# Editing a Minibinder Against an Actinomadura DUF397 Protein

The target is a DUF397 domain-containing protein from Actinomadura, and the sequence used here may be just one domain of it.

Target sequence: MGHRTDYLYLHSAPDLGGEELLVPEQDGCVPLSAPFVTASAVNRSHERDVHLFTDEACAGAPAVVVPRKTKLDAFGPVTVAALRFA

Starting binder, a 92-residue minibinder: MIETRPRLIRSEADAERFFAEIRREIARRLRGEPERVREEARRAVREDLAAIREHLRALLRERGSSGIRVEAEIADGELENMSISPRAAGDD

Folding the sequences together gives this model.
Amino acid sequence: MGHRTDYLYLHSAPDLGGEELLVPEQDGCVPLSAPFVTASAVNRSHERDVHLFTDEACAGAPAVVVPRKTKLDAFGPVTVAALRFA
Amino acid sequence: MIETRPRLIRSEADAERFFAEIRREIARRLRGEPERVREEARRAVREDLAAIREHLRALLRERGSSGIRVEAEIADGELENMSISPRAAGDD
Repeated sequence: MGHRTDYLYLHSAPDLGGEELLVPEQDGCVPLSAPFVTASAVNRSHERDVHLFTDEACAGAPAVVVPRKTKLDAFGPVTVAALRFA
Repeated sequence: MIETRPRLIRSEADAERFFAEIRREIARRLRGEPERVREEARRAVREDLAAIREHLRALLRERGSSGIRVEAEIADGELENMSISPRAAGDD
């Protein structure tokens, strides 16, 4: 396999610190197995932004949008229950 | 790969000047390519920057005069990464 799926990296502290949660790029609403408190992130997708939701069904407006190709060094913190690559 | 110099963004005008710099650098790197390739690259970077613009606009509303530190990485005629940092958190 010469290629890997693009990933979202969520971090529990600013500047990609703390605990790390990796989420492979995929379709649809992705509920997390447990809420994850996040304060920085890097979206390695070249095609889709990532919408982070406090709602486990991705309902309503996202709490944070991590643009494609973007590292956000500090935000929130936000307790994420689900996310969607858009 | 080329990294832009880090920029301090205190206004939407600062952001647009930075975005223009990115677009110019990508265009420069694709000089000599067929027009179809250059046009697709212009479209792609505008899409990337549109999402980033909305994020920066929201941050500017929250931070006012504090500013936002940004840095872009450009490779192979496209935006590779944008790093966005609140200035107050990391400004020395």

The site lies mostly on the strands and loops between the target's V65 and F75, with its R44, H46 and D49 nearby. All structures and binding outcomes here are computational estimates, and none has been measured. Each trial edits the current lead, meaning the best design so far.

## Trial 1: S to G at position 83

The binder's S83, in strand 3, grazes the target's K71 and D73. If glycine is put here, the target is predicted to find the binder a far looser partner. G83 still brushes K71, and the binder's D48 even gains a salt bridge to the target's R68. Glycine's flexibility probably destabilizes the strand, and the edit is dropped.

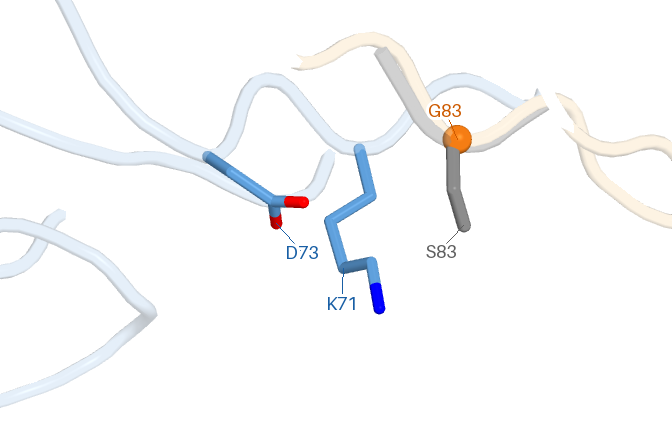
S to G at position 83 beside the target's K71 and D73, with the old side chain gray, the new one orange and target residues blue. These views use one predicted model apiece and draw its polar contacts as dashes; only those that persist from model to model count as bonds in the text.

## Trial 2: P to Q at position 86

Farther along strand 3, P86 rests against the target's A74. The glutamine variant is predicted to bind worse and is set aside. Q86 hardly reaches A74, and the binder's S85 loses its hydrogen bond to the target's D73. Proline's rigid ring may both supply a nonpolar contact and steady its neighbor.

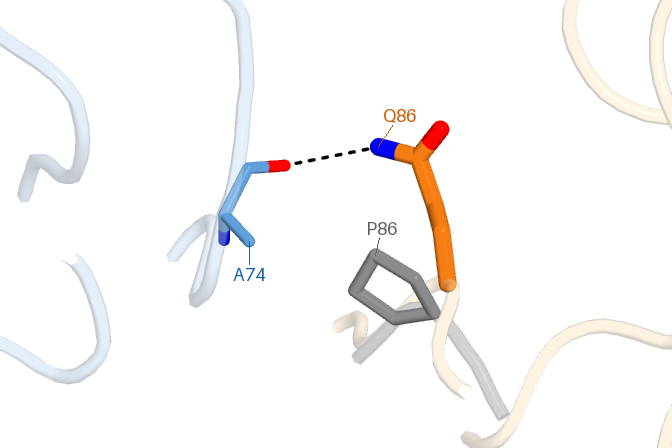
P to Q at position 86, with the target's A74.

## Trial 3: Positions 80, 84 and 86

Strand 3 takes E to K at position 80, I to S at 84 and P to I at 86. E80 skims the target's H46 and K69, and P86 meets its A74. I84 lies against the target's T70 and L72 and pairs backbone to backbone with its K71 and D73.

Modeling suggests a large loss of affinity, with no reliable binding arrangement. Removing isoleucine's hydrophobic bulk is a plausible cause, though the edits cannot be separated. None is kept.

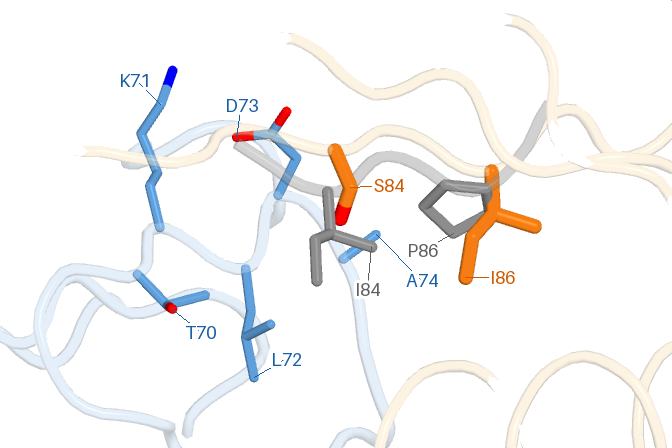
I to S at position 84 and P to I at 86, overlaid on the earlier pose beside the target's T70 through A74.

## Trial 4: Positions 80, 81 and 86

The edits are E to Q at position 80, N to S at 81 and P to A at 86. E80 lightly contacts the target's H46 and K69, N81 brushes its K69 through K71, and P86 sits on its A74.

With these built in, the target is expected to hold the binder far more loosely, so the starting design stays. Q80 keeps its faint contacts, S81 grazes only K69, and A86 has no stable partner. The binder's S85 again loses its hydrogen bond, which suggests that removing the proline contributes.

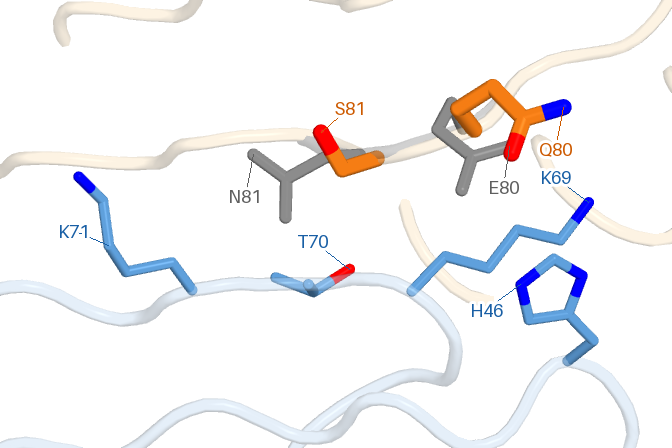
E to Q at position 80 and N to S at 81, with the target's H46, K69, T70 and K71.

## Trial 5: H to Y at position 55

In the binder's helix 2, H55 leans on the target's P67 and L72. The tyrosine variant is predicted to bind better and becomes the current lead. Y55 keeps the L72 contact, while the binder's A51 now settles against P67. The larger aromatic ring may suit this nonpolar patch and seat the helix more snugly.

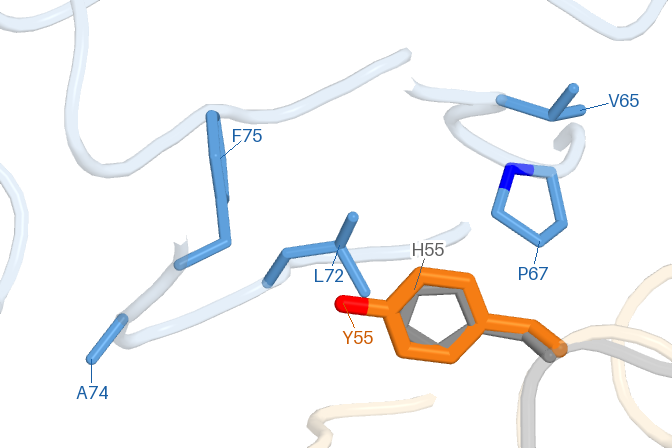
H to Y at position 55, with the target's V65, P67, L72, A74 and F75.

## Trial 6: Positions 47, 78 and 82

This trial combines E to R at position 47, E to S at 78 and M to H at 82. In helix 2, E47 just reaches the target's R68. In strand 3, E78 forms a salt bridge with the target's K69, and M82 pairs with the backbone of its K69 and K71.

In the model, the binder loses much of its affinity and finds no convincing placement, so the edits are discarded. Adding positive charge and removing negative charge near R68 and K69 could be responsible, as could replacing the methionine.

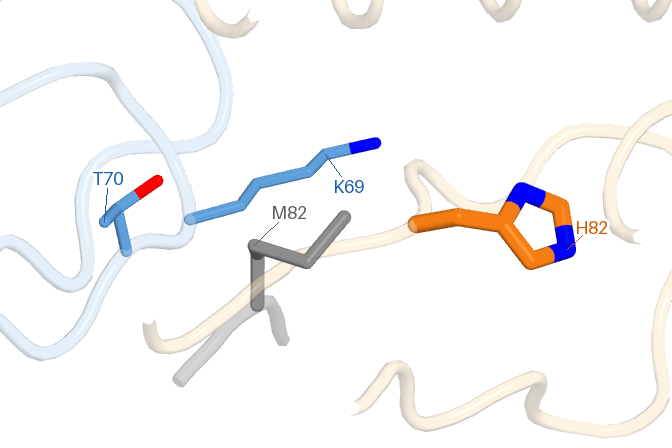
M to H at position 82, overlaid on the earlier pose beside the target's K69 and T70.

## Trial 7: P to D at position 86

The binder's P86 still rests on the target's A74. If aspartate takes its place, the target is predicted to find a looser partner, so proline stays. Like glutamine, D86 only grazes A74. A polar side chain seems a poor match for alanine's methyl group.

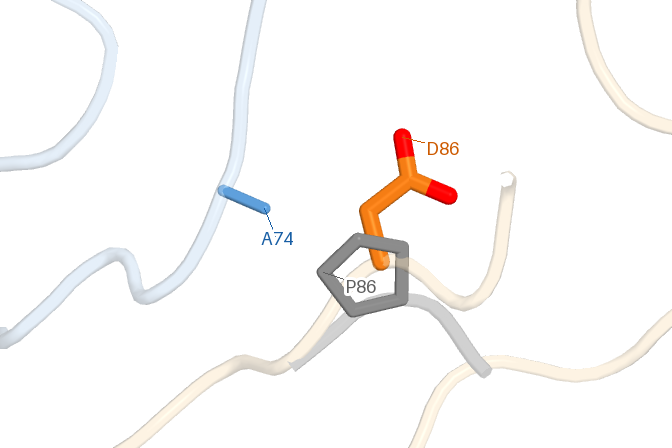
P to D at position 86, with the target's A74.

## Trial 8: E to L at position 78

The binder's E78 pairs its negative charge with the target's K69. The leucine variant is computed to bind worse and is not kept. L78 makes no lasting contact with the target, so the missing salt bridge is the likely cost.

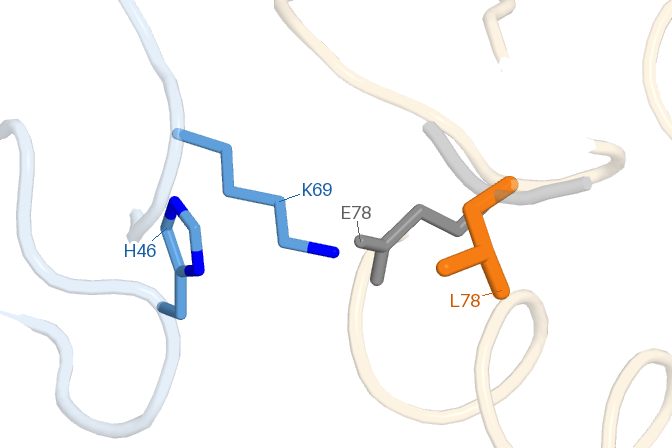
E to L at position 78, with the target's H46 and K69.

## Trial 9: L to G at position 79

L79, in the binder's strand 3, makes a backbone hydrogen bond to the target's K69. Modeling suggests that with glycine the binder loses a great deal of affinity, and leucine is retained. The variant cannot be placed with confidence. Glycine could make the same backbone bond, so leucine's role may be to keep the strand in shape.

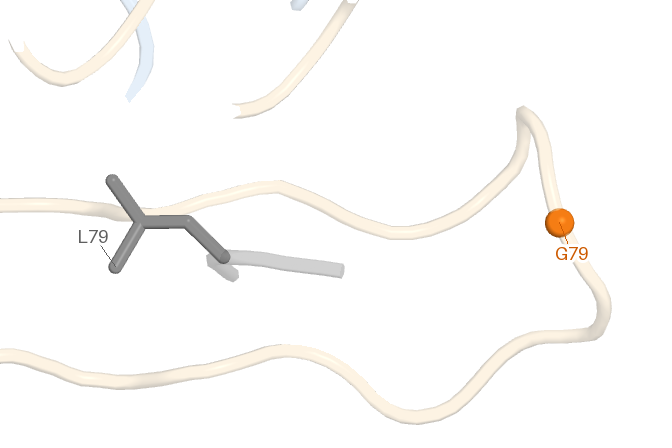
L to G at position 79, overlaid on the earlier pose, with no target residue near enough to draw.

## Trial 10: Positions 6, 65 and 80

The binder receives P to V at position 6, S to V at 65 and E to Q at 80. P6, in strand 1, and S65, in a loop, have no stable target contacts. In the current lead, E80 makes a salt bridge and a backbone hydrogen bond to the target's R44.

With these edits, the target is predicted to find the binder a tighter partner, and all three carry forward. Neither valine engages the target, and Q80 trades R44 for faint contacts with the target's H46 and K69. Elsewhere, the binder's E47 and D48 gain salt bridges to the target's R68, and its S83 settles on the target's K71. The benefit may be indirect, through the binder's fold, and no single edit can claim it.

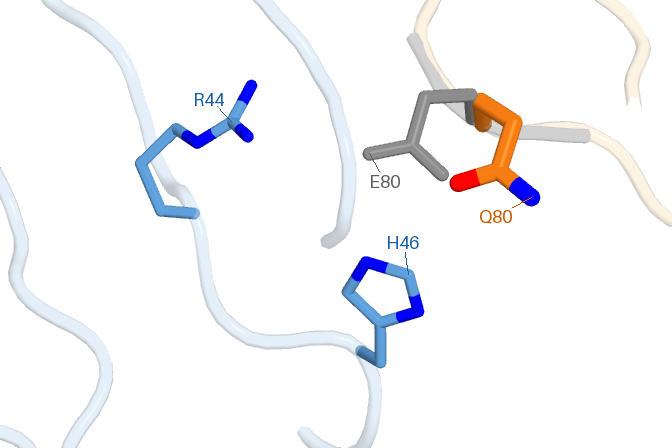
E to Q at position 80, with the target's R44 and H46.

## Trial 11: Positions 51, 75 and 80

Here the binder takes A to D at position 51, A to V at 75 and Q to R at 80. Its A51 sits against the target's P67, its A75 in strand 2 has no regular target contact, and its Q80 skims the target's H46 and K69.

The variant is predicted to bind far worse, has no dependable bound structure, and is dropped. A charge pressed against nonpolar P67, or an arginine near positive K69, might explain this.

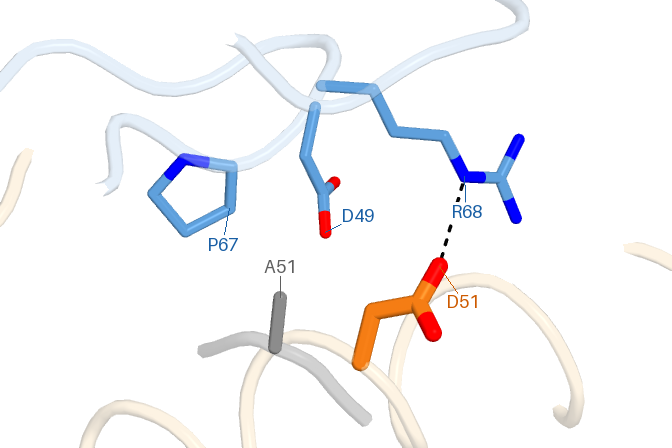
A to D at position 51, with the target's D49, P67 and R68.

## Trial 12: Positions 48, 83 and 86

The edits are D to K at position 48, S to G at 83 and P to I at 86. D48 forms salt bridges with the target's R68 and K69, while S83 and P86 rest on its K71 and A74, respectively.

Modeled affinity falls sharply, no clear binding mode emerges, and the current lead stands. Lysine probably repels the target's basic pair, though glycine at 83 was already damaging alone.

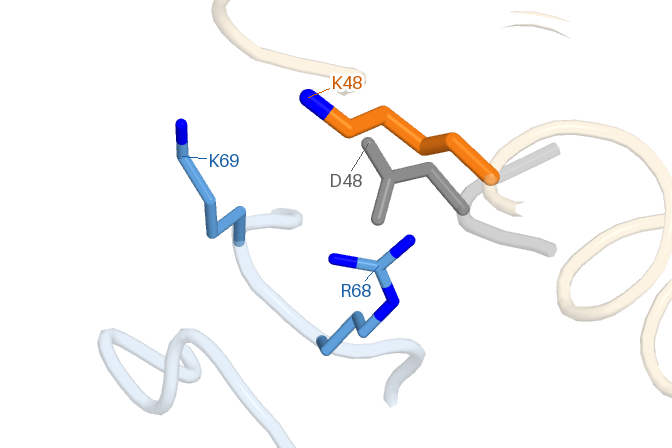
D to K at position 48, with the target's R68 and K69.

## Trial 13: S to T at position 85

The binder's S85 lies against the target's D73 and hydrogen bonds to it. If threonine is introduced, the target is expected to find an essentially unchanged partner, so serine stays. T85 preserves both interactions, presumably because it also carries a hydroxyl group.

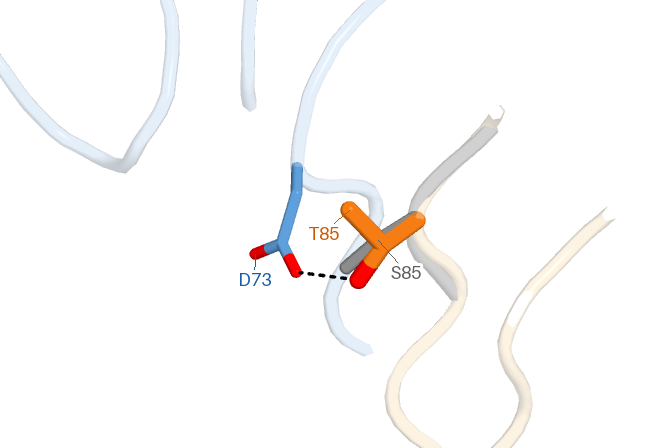
S to T at position 85, with the target's D73.

## Trial 14: I to L at position 52

I52, in the binder's helix 2, presses on the target's P67. The leucine variant is predicted to bind far worse and is rejected. L52 still meets P67 and also reaches the target's T70, so the contacts do not explain the loss. Leucine's different branching may disturb the fit.

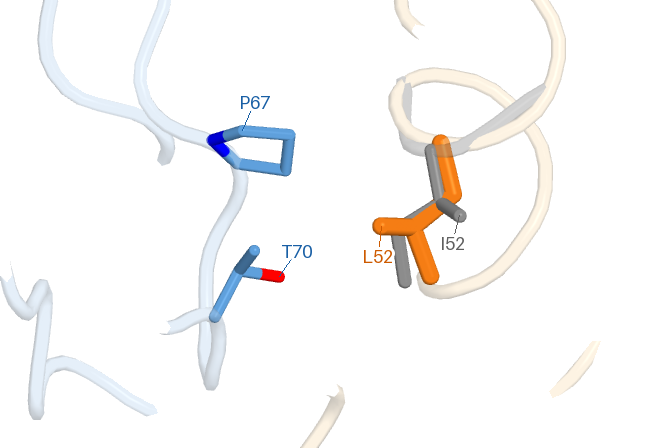
I to L at position 52, with the target's P67 and T70.

## Trial 15: D to S at position 48

From helix 2, D48 bridges the target's R68 and K69 and also lies against K69. Modeling suggests that serine costs the binder much of its affinity, leaving its position on the target uncertain. Aspartate stays. This edit adds no positive charge, so losing the acid's attraction appears to be harmful in itself.

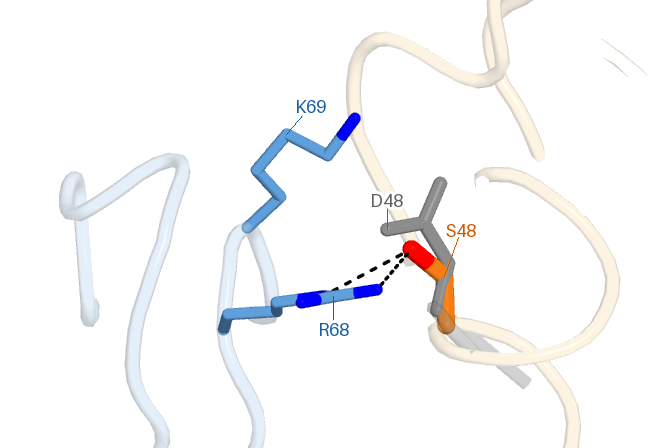
D to S at position 48, with the target's R68 and K69.

## Trial 16: Positions 55, 81 and 84

This trial makes Y to V at position 55, N to Q at 81 and I to K at 84. Y55 contacts the target's L72, and N81 brushes its R44 and K69 through K71. I84 covers the target's T70 and L72 while bonding to its backbone.

With these edits, the target is predicted to find a far looser partner, and none is kept. No trustworthy complex emerges. Shrinking one of L72's partners and charging the other probably spoils the hydrophobic packing, although neither effect is isolated.

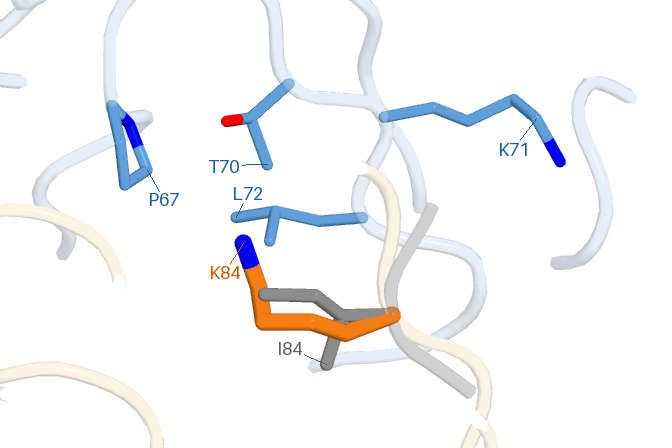
I to K at position 84, overlaid on the earlier pose beside the target's P67, T70, K71 and L72.

## Trial 17: S to H at position 85

The binder's S85, which touches and hydrogen bonds to the target's D73, now becomes histidine. The variant is predicted to bind about as well, leaving the current lead in place. H85 keeps both interactions, suggesting that hydrogen bonding matters more here than size.

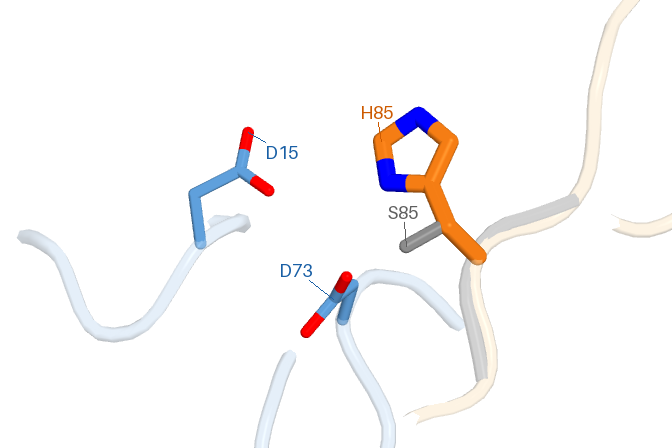
S to H at position 85, with the target's D15 and D73.

## Trial 18: M to L at position 82

The binder's M82 shares backbone hydrogen bonds with the target's K69 and K71. Modeling suggests a large loss of affinity with leucine, so methionine stays. The backbone bonds survive, but the binder's D48, A51 and S83 lose their packing against the target's K69, P67 and K71, respectively. Flexible, unbranched methionine may let helix and strand seat together in a way leucine cannot.

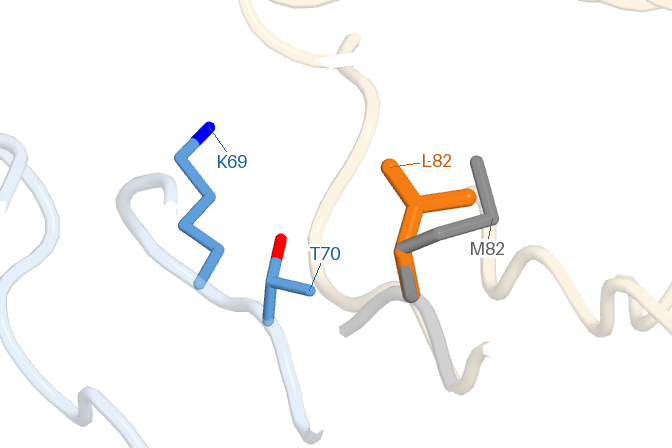
M to L at position 82, with the target's K69 and T70.

## What this target wants from a binder

The best design comes from trial 10 and is predicted to bind far better than the start, with a confidently modeled interface. It carries P to V at position 6, H to Y at 55, S to V at 65 and E to Q at 80.

Final sequence: MIETRVRLIRSEADAERFFAEIRREIARRLRGEPERVREEARRAVREDLAAIREYLRALLRERGVSGIRVEAEIADGELQNMSISPRAAGDD

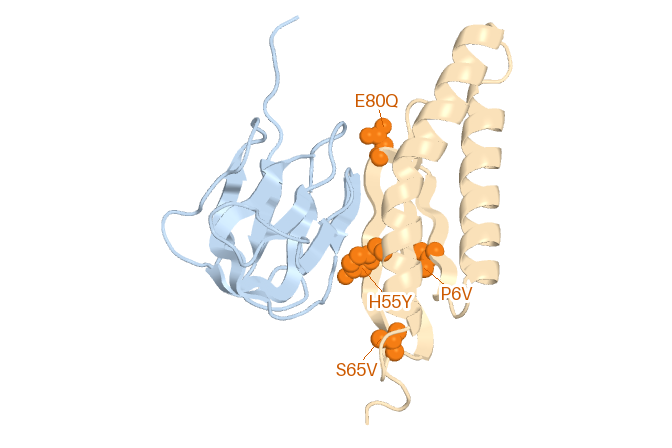
The final complex, with the target pale blue, the binder pale orange and side chains that differ from the start as orange spheres.

The predictions favor a binder strand that pairs with the backbone of the target's K69, K71 and D73. Along it, they favor keeping L79, M82, S83 and P86, while position 85 accepts serine, threonine or histidine, all able to hydrogen bond to D73.

They also favor acidic side chains facing the target's R68 and K69, especially the binder's D48, with support from E78 and perhaps E47. The target's P67 and L72 are best served by nonpolar or aromatic partners, here the binder's A51, I52, Y55 and I84.

The modeled results argue against glycine at binder positions 79 and 83, polar replacements at 86, and removing the acids at 48 and 78. Charges at 51 and 84 look risky too, though they were tried only alongside other edits. Even conservative swaps need care, since leucine at either 52 or 82 sharply weakens predicted binding.